The target is an anti-sigma factor antagonist from a cyanobacterium, and the sequence used here may be only one domain of it. Proteins of this family act in bacterial gene regulation by binding anti-sigma factors, which frees the sigma factors those proteins hold. The binder is a nanobody, a single antibody domain that reaches its target mainly through three variable loops, CDR1 to CDR3. The structures and binding effects described below are plausible, but all are computed and none has been measured.

The target sequence is: MALANNCEEILLRPQGCLDLRGGRWLQQQLESIAPRRYKFWVVDLSSVEFIDSSGLVALVGGLNAATQAGARLILCGLRPSAQLIFDITQLDRVFTIFETYEALLASLSIPEEVSLL

The starting nanobody is: QVQLQESGGGLVQAGGSLRLSCAASGSFFYINQMGWYRQAPGKQRELVAAIFSNGRTEYANSVKGRFTISRDNAANTVYLQMNSLKPEDTAVYYCNVLARLRRNWLHVYWGQGTQVTVSS

Predicted complex (target, then binder):
């Protein structure tokens, strides 16, 4: 099938803490999907209550892995406490971040199947 | 490219002190954060301490009050002052650096590790 590379997106929803352990989980998930050639790797942070320096290392590693796989890593749902650490480290200049997953879908012009329901 | 040079490990008796250092060199815009991780035999690597470019720090609960992380931004060097060392602090200590290579390009670097051994 010649069009396998036009899959649009894959969504990952980490929960709890994006720390050393949560970061390892995220890295493993991204490694497993890299061969599938999704155009967008979406990490929804709305269920992440806490991010530390190890979590930032994992997010940057994920960004680099997405680039190597020909994908774009996109974040959404960043809570206010996590926004502070992004501001301090200027990571908001490096990542594409949407307020919600729904806002991301609207910006990518991808119609939801639910809209037909 | 960023190169990390670690030093300061070794053997020390319990209650003693060591100071680790890690100098970052190479081509980069600036360093967003620096830190120390450790891994004891048979265990997973864990965060010890981290310091951001604005001076904010993070510490593992097991080292608070005993260890102090600091950085010299002019030398691009991070230090870990380890006081009141305990046998459970025995591990390989790894320097970690999050460096901005370009305006929009970040990369993660790891040191080769330095052994710290605390004898009882």
């Amino acid at each position: 099938m010649a069009l396998a590379n036009n899959c649009e997106e894959i969504l990952l929803r980490p929960q709890g803490c994006l720390d050393l352990r949560g970061g390892r989980w995220l890295q493993q998930q991204l490694e497993s999907i890299a061969p599938r050639r999704y155009k967008f790797w979406v990490v929804d942070l709305s269920s992440v209550e806490f991010i530390d320096s190890s979590g930032l290392v994992a997010l940057v590693g994920g960004l680099n892995a997405a680039t190597q796989a020909g994908a774009r890593l996109i974040l959404c749902g960043l809570r206010p406490s996590a926004q502070l650490i992004f501001d301090i480290t200027q990571l908001d200049r490096v990542f594409t971040i949407f307020e919600t997953y729904e806002a991301l879908l609207a910006s990518l012009s991808i119609p939801e199947e639910v809209s037909l329901l | 490219q960023v190169q990390l040079q670690e030093s300061g490990g070794g053997l020390v008796q319990a209650g003693g002190s060591l100071r680790l250092s890690c100098a970052a060199s190479g081509s980069f815009f600036y360093i967003n954060q620096m830190g120390w991780y450790r891994q004891a035999p048979g265990k997973q690597r864990e965060l010890v301490a981290a310091i951001f470019s604005n001076g904010r720090t993070e510490y593992a609960n097991s080292v608070k009050g005993r260890f102090t992380i600091s950085r010299d931004n002019a030398a691009n060097t991070v230090y870990l002052q380890m006081n009141s060392l305990k046998p459970e602090d025995t591990a390989v200590y790894y320097c970690n650096v999050l460096a901005r290579l370009r305006r929009n390009w970040l990369h993660v670097y790891w040191g080769q590790g330095t052994q710290v051994t605390v004898s009882s």

Residues are numbered sequentially along each chain as shown. The site on the target is mostly helical. Its centre is a greasy strip formed by Leu56, Val57, Val60 and Leu63, with Asn64 and Thr67 at one end and Asp52, Ser53 and Ser54 at the other. Ile88, Thr89, Leu91, Arg93 and Val94 line a neighbouring helix, and Arg24 lies at the margin. In the starting model, CDR3 covers the strip with Leu98, Leu106 and Val108, while CDR1 and CDR2 reach the serines and Thr89. Two framework residues add polar contacts: Tyr37 hydrogen-bonds to the target's Ser54, and Gln44 to its Arg24.

The first design changes valine 108 to tryptophan. Val108 sits in CDR3, where it rests against the target's Val57 and Val60. Predicted affinity decreases sharply, and the starting nanobody remains the parent. The model finds no reliable placement for the variant, so its contacts cannot be read. The likely reason is size: tryptophan is far bulkier than valine, and a spot that fits the small side chain may have no room for the large one.

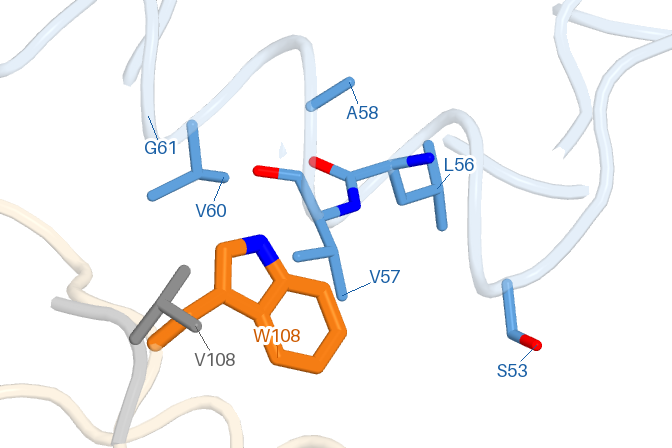
Valine 108 to tryptophan, laid onto the parent's pose, with the old side chain in gray, the new one in orange and target residues including Val57 and Val60 in blue. The close-ups each come from a single predicted structure, whose polar contacts are dashed; the description keeps to bonds found in a majority of the models.

The next design carries two edits, arginine 56 to isoleucine in CDR2 and arginine 103 to histidine in CDR3. Both arginines sit at the edge of the interface, Arg56 grazing the target's Ile88 and Arg103 its Val94. Together the edits are predicted to diminish binding severely, and the parent stays as it was. No dependable pose emerges, and the slight contacts of the two arginines do not explain so large a loss. Nor can the pair show which edit is responsible.

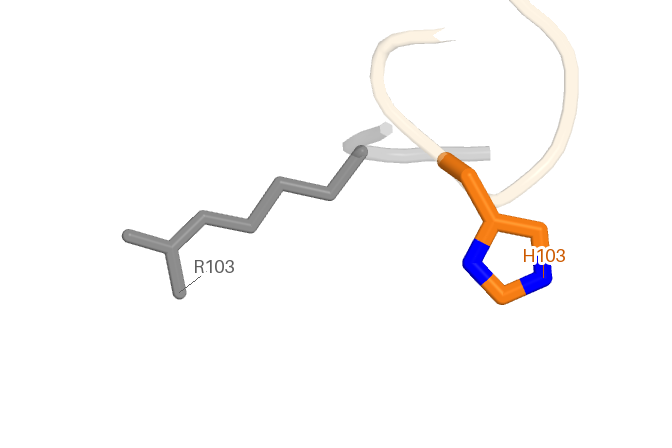
Arginine 103 to histidine, laid onto the parent's pose, with no target residue close enough to be drawn.

Another pair follows: glutamine 33 to leucine in CDR1 and arginine 100 to glycine in CDR3. Gln33 lies against the target's Ser53 and hydrogen-bonds to its backbone, while Arg100 hydrogen-bonds to the backbone of Gln90. The design is predicted to bind more tightly, and it becomes the new parent. Leu33 still rests on Ser53, and Gly100 makes no lasting contact. Elsewhere, Leu98 now also reaches Val57, and the backbone of Val108 hydrogen-bonds to Asn64, although His107 loses its own hydrogen bond to that residue. Two side-chain hydrogen bonds are given up at the edited positions, so the gain may come from a better fit of CDR3 on the greasy strip. The two edits cannot be credited separately.

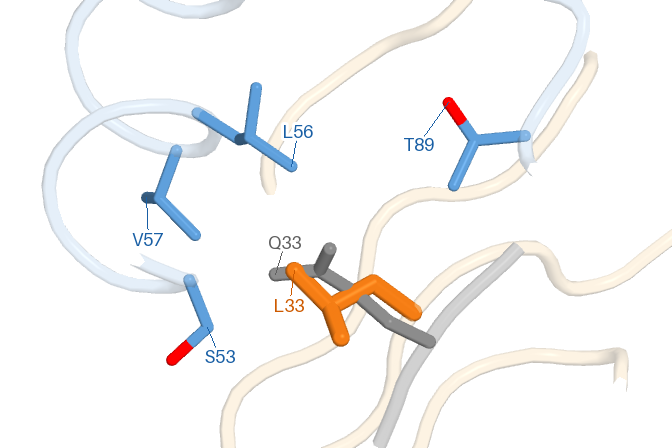
Glutamine 33 to leucine, beside the target's Ser53, Leu56, Val57 and Thr89.

On this parent, a design combines arginine 56 to serine with glutamate 58 to arginine, both in CDR2. Arg56 still only brushes Ile88. Glu58 is busier: it touches Asp52 and Ser53 and hydrogen-bonds to both the side chain and the backbone of Ser53, although its negative charge lies close to that of Asp52. The edits are predicted to destabilize the complex badly, and the parent is kept. The variant has no trustworthy pose. By charge alone, an arginine near Asp52 looks attractive, but it is longer than glutamate and may be unable to replace the hydrogen bonds to Ser53. The serine at 56 may also contribute to the loss.

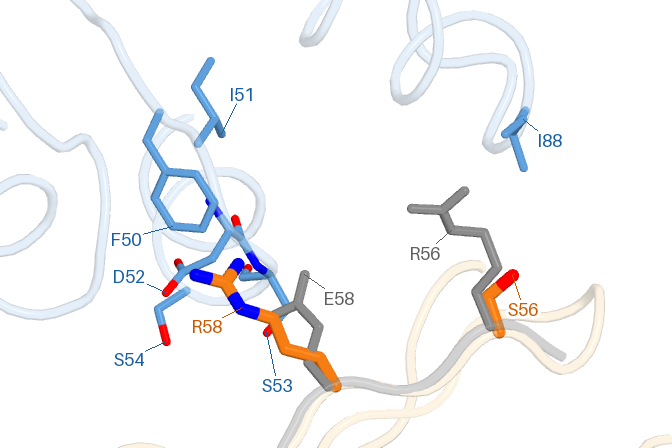
Glutamate 58 to arginine and arginine 56 to serine, laid onto the parent's pose near the target's Asp52, Ser53 and Ile88.

The following design changes the binder's own serine 53 to tyrosine in CDR2 and leucine 106 to arginine in CDR3. The binder's Ser53 has no steady contact with the target. Leu106 lies among Val60, Leu91 and Val94, and its backbone hydrogen-bonds to Asn64. Computed binding goes down by a large margin, so the parent is unchanged. Again the model commits to no pose. Arginine would bring a positive charge into a greasy pocket, a plausible reason for the loss, though the tyrosine cannot be cleared of a part in it.

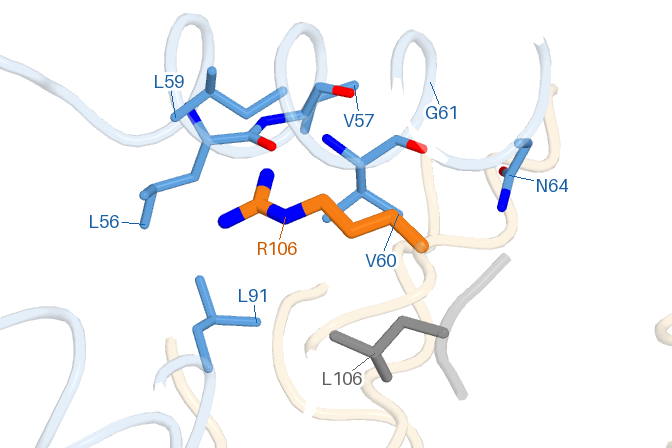
Leucine 106 to arginine, laid onto the parent's pose among target residues including Val60, Asn64 and Leu91.

A single edit then returns to CDR1, leucine 33 to serine. In the parent, Leu33 rests on the target's Ser53. The variant is predicted to bind much more weakly, and leucine stays. Its pose is unreliable, so no new contacts can be described. Serine is smaller and more polar than leucine, and probably cannot fill the same space. This test isolates position 33, and there it favors leucine over serine.

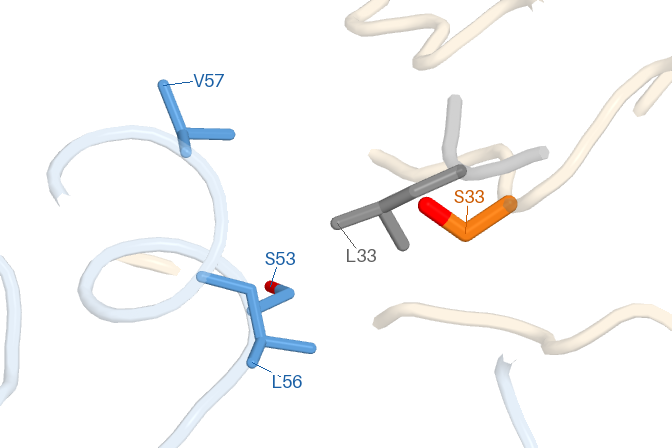
Leucine 33 to serine, near the target's Ser53, Leu56 and Val57.

Next come two neighbouring edits in CDR3, arginine 103 to serine and asparagine 104 to glycine. Arg103 now lies close to the target's Arg93, a pairing of like charges, and Asn104 rests against the same Arg93. Predicted affinity falls steeply, and the parent is retained. Ser103 has no lasting contact, Gly104 merely grazes Val94, and the backbone hydrogen bond from Val108 to Asn64 disappears. Removing the like charge therefore brings no predicted benefit here. The lost contacts may account for the drop, but the pair does not show which edit matters more.

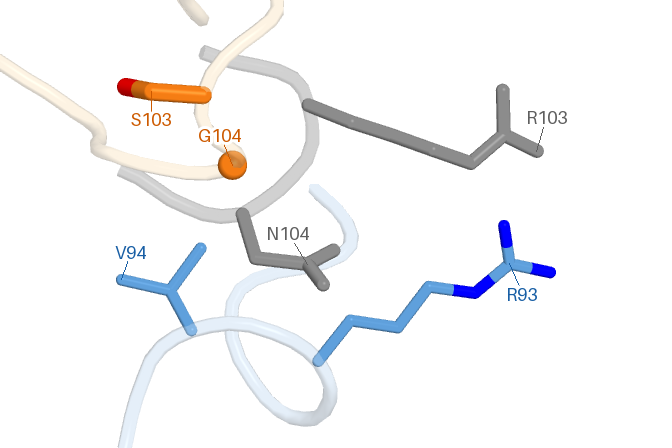
Arginine 103 to serine and asparagine 104 to glycine, near the target's Arg93 and Val94.

The edit histidine 107 to proline also falls in CDR3. His107 lies against the target's Asn64. The change is predicted to diminish binding greatly, and histidine remains in the parent. The variant's pose cannot be trusted. Proline stiffens the backbone and has no polar side chain to offer Asn64, and either property could be to blame.

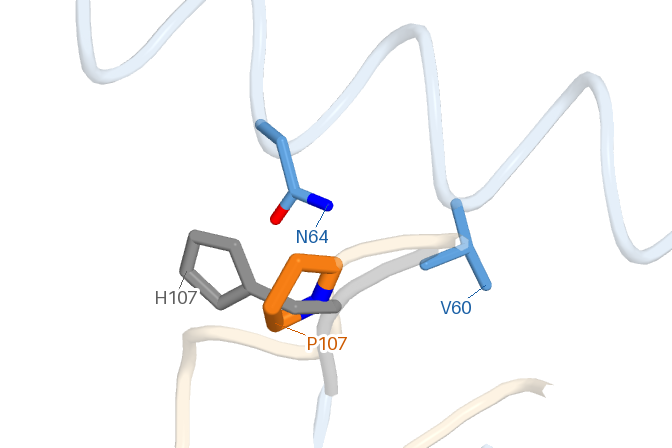
Histidine 107 to proline, near the target's Val60 and Asn64.

Arginine 56 changes once more, this time to asparagine, together with leucine 98 to threonine in CDR3. Arg56 still makes only slight contact with Ile88, whereas Leu98 lies against both Val57 and Val60. The pair is predicted to destabilize the complex strongly, leaving the parent in place. No firm pose results. Threonine is shorter and more polar than leucine, so it probably covers the two valines less well, but the edit at 56 clouds the comparison.

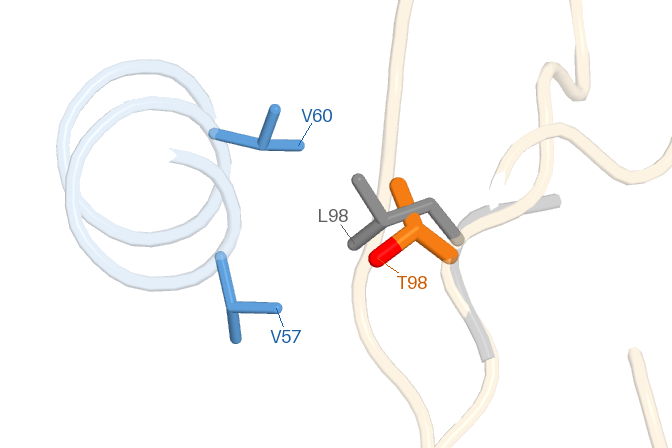
Leucine 98 to threonine, laid onto the parent's pose over the target's Val57 and Val60.

Two adjacent CDR3 edits follow, alanine 99 to valine and glycine 100 to glutamine. Neither Ala99 nor Gly100 has a steady contact with the target. The design is predicted to bind more weakly, a plain loss rather than a drastic one, and the parent stands. Val99 still touches nothing steadily, and Gln100 only skims Val94. Meanwhile, Leu98 loses Val57 and His107 loses its contact with Asn64, while Arg103 no longer sits close to Arg93. The larger side chains may shift the loop slightly, at the expense of its neighbours.

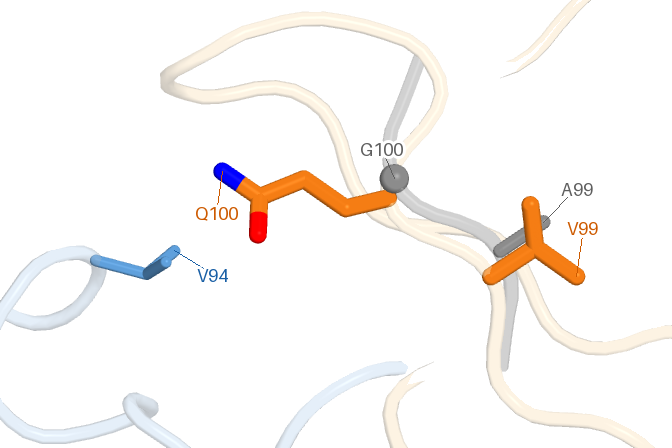
Glycine 100 to glutamine and alanine 99 to valine, near the target's Val94.

A single edit, asparagine 96 to valine, tests the start of CDR3. Asn96 lies against the target's Val57. Computed binding goes down heavily, and asparagine is kept. This is a surprise, since valine against valine looks like a sound greasy match. The model gives no dependable pose, and the known contacts do not explain the result.

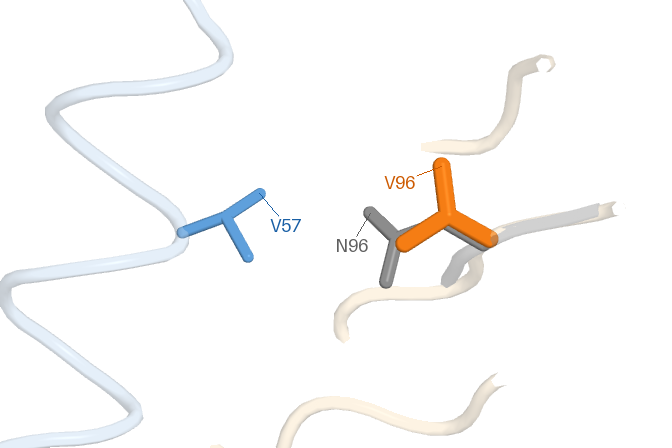
Asparagine 96 to valine, laid onto the parent's pose beside the target's Val57.

In CDR2, phenylalanine 52 to tyrosine is a small change, the addition of one hydroxyl group. Phe52 already nestles among Ser53, Leu56, Ile85 and Thr89 of the target. The edit is predicted to boost binding, and this design becomes the parent. Tyr52 keeps all four of those contacts and gains a hydrogen bond to the backbone of Ser53. The likely reason is that tyrosine retains the aromatic ring while adding a polar group where the target can use it.

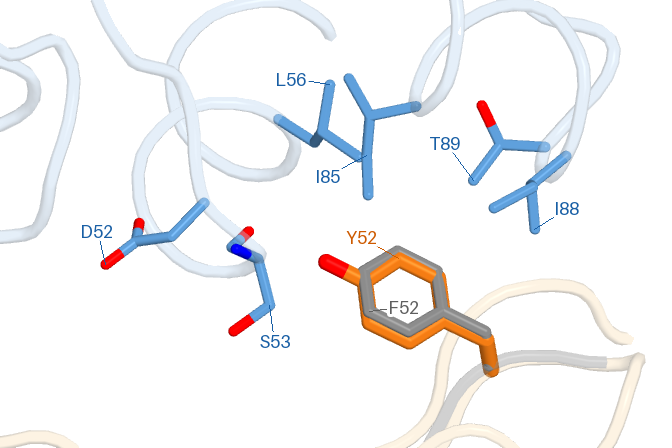
Phenylalanine 52 to tyrosine, among target residues including Ser53, Leu56, Ile85 and Thr89.

Position 107 is then revisited with histidine 107 to glutamine. As before, His107 rests on Asn64 without a hydrogen bond. The change is predicted to stabilize the complex, and the parent now carries glutamine. Gln107 keeps the contact with Asn64 and adds a hydrogen bond to it, while the neighbouring Trp105 settles against Leu63 and Thr67. A flexible amide side chain facing the target's own amide is a reasonable match, and the new tryptophan contacts may help as well.

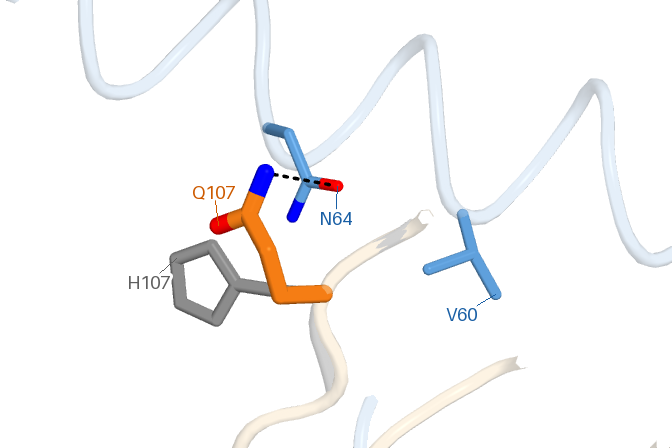
Histidine 107 to glutamine, near the target's Val60 and Asn64.

On the new parent, tyrosine 30 to arginine alters CDR1 at a residue with no steady target contact. The design is predicted to bind more weakly, so tyrosine stays. Arg30 does gain a hydrogen bond to the target's Gln90 and lies against it, and Leu106 picks up Leu91. In exchange, Asn96 loses Val57, Trp105 loses Leu63, and Gln107 no longer rests on Asn64. The new edge contact probably does not repay these losses nearer the centre.

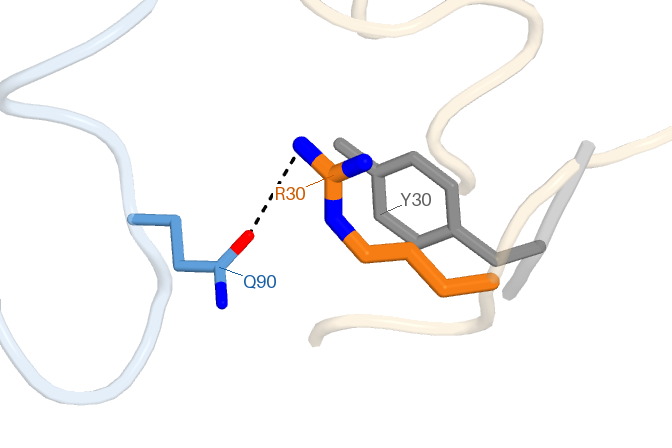
Tyrosine 30 to arginine, beside the target's Gln90.

Asparagine 32 to isoleucine is another CDR1 edit. Asn32 hydrogen-bonds to the backbone of the target's Thr89. Predicted affinity decreases plainly, and the parent keeps asparagine. Ile32 lies against Thr89 but cannot form a side-chain hydrogen bond. Asn96 and Leu98 both lose Val57, and Trp105 loses Leu63. The missing hydrogen bond is the simplest explanation, with the looser CDR3 contacts a possible addition.

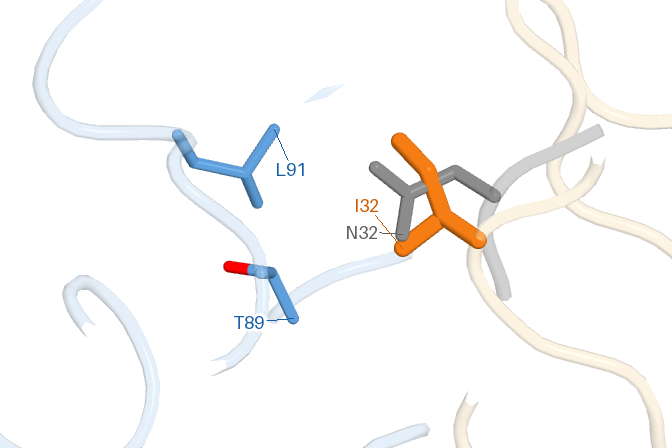
Asparagine 32 to isoleucine, near the target's Thr89 and Leu91.

The same edit, asparagine 32 to isoleucine, is also tried with asparagine 104 to glycine. Asn32 makes the hydrogen bond just described, and Asn104 only grazes Arg93 and Val94. This pair too is predicted to diminish binding plainly, and the parent is unchanged. Ile32 again rests on Thr89, Gly104 skims Val94, and the same three CDR3 contacts are lost. Glycine 104 evidently does not rescue the isoleucine, whose lost hydrogen bond remains the likeliest cause.

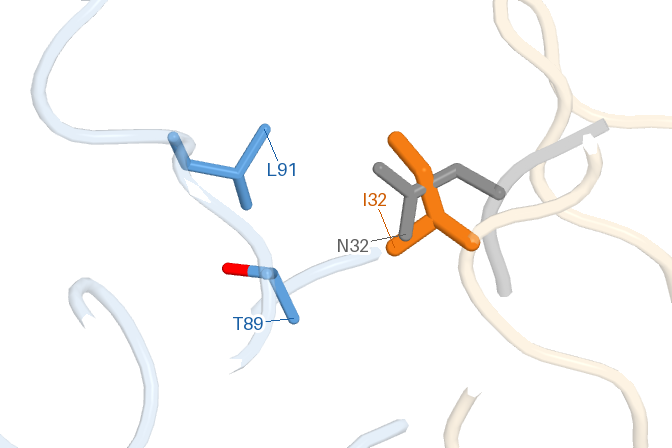
Asparagine 32 to isoleucine in the design that also carries asparagine 104 to glycine, near the target's Thr89 and Leu91.

The best design is therefore the parent with leucine 33, tyrosine 52, glycine 100 and glutamine 107, and it is predicted to bind far more tightly than the starting nanobody.

The final sequence is: QVQLQESGGGLVQAGGSLRLSCAASGSFFYINLMGWYRQAPGKQRELVAAIYSNGRTEYANSVKGRFTISRDNAANTVYLQMNSLKPEDTAVYYCNVLAGLRRNWLQVYWGQGTQVTVSS

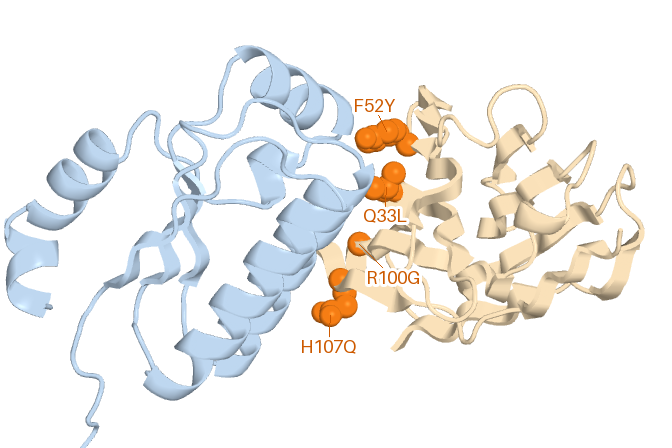
The whole final complex, with the target in pale blue, the nanobody in pale orange and the side chains that differ from the start as orange spheres.

Taken together, the predictions favor a binder that covers the target's greasy strip with side chains of the right size and meets the polar groups at its ends. Leu98 and Val108 lie over Val57 and Val60, and Leu106 over Val60 and Val94. Tryptophan at 108 is predicted to be costly, as are the designs with threonine at 98 or arginine at 106, though those two come with second edits. Asparagine is favored over valine at 96, for reasons the contacts leave open.

At the serine end, position 33 favors leucine over serine, and position 52 favors an aromatic ring with a hydroxyl. Glu58 is best kept for its hydrogen bonds to Ser53, despite the nearby Asp52, though its only replacement was tested alongside another edit. Asn32 suits the backbone of Thr89 better than isoleucine does. At the other end, position 107 calls for a side chain that can hydrogen-bond to Asn64, with glutamine preferred to histidine and proline best avoided.

The rim calls for caution. An added contact with Gln90 does not ensure a gain, and larger residues at 99 and 100 are disfavored as a pair. Every design that replaces Arg56 is predicted to lose heavily, but always with a second edit, so keeping that arginine is prudent rather than proven necessary.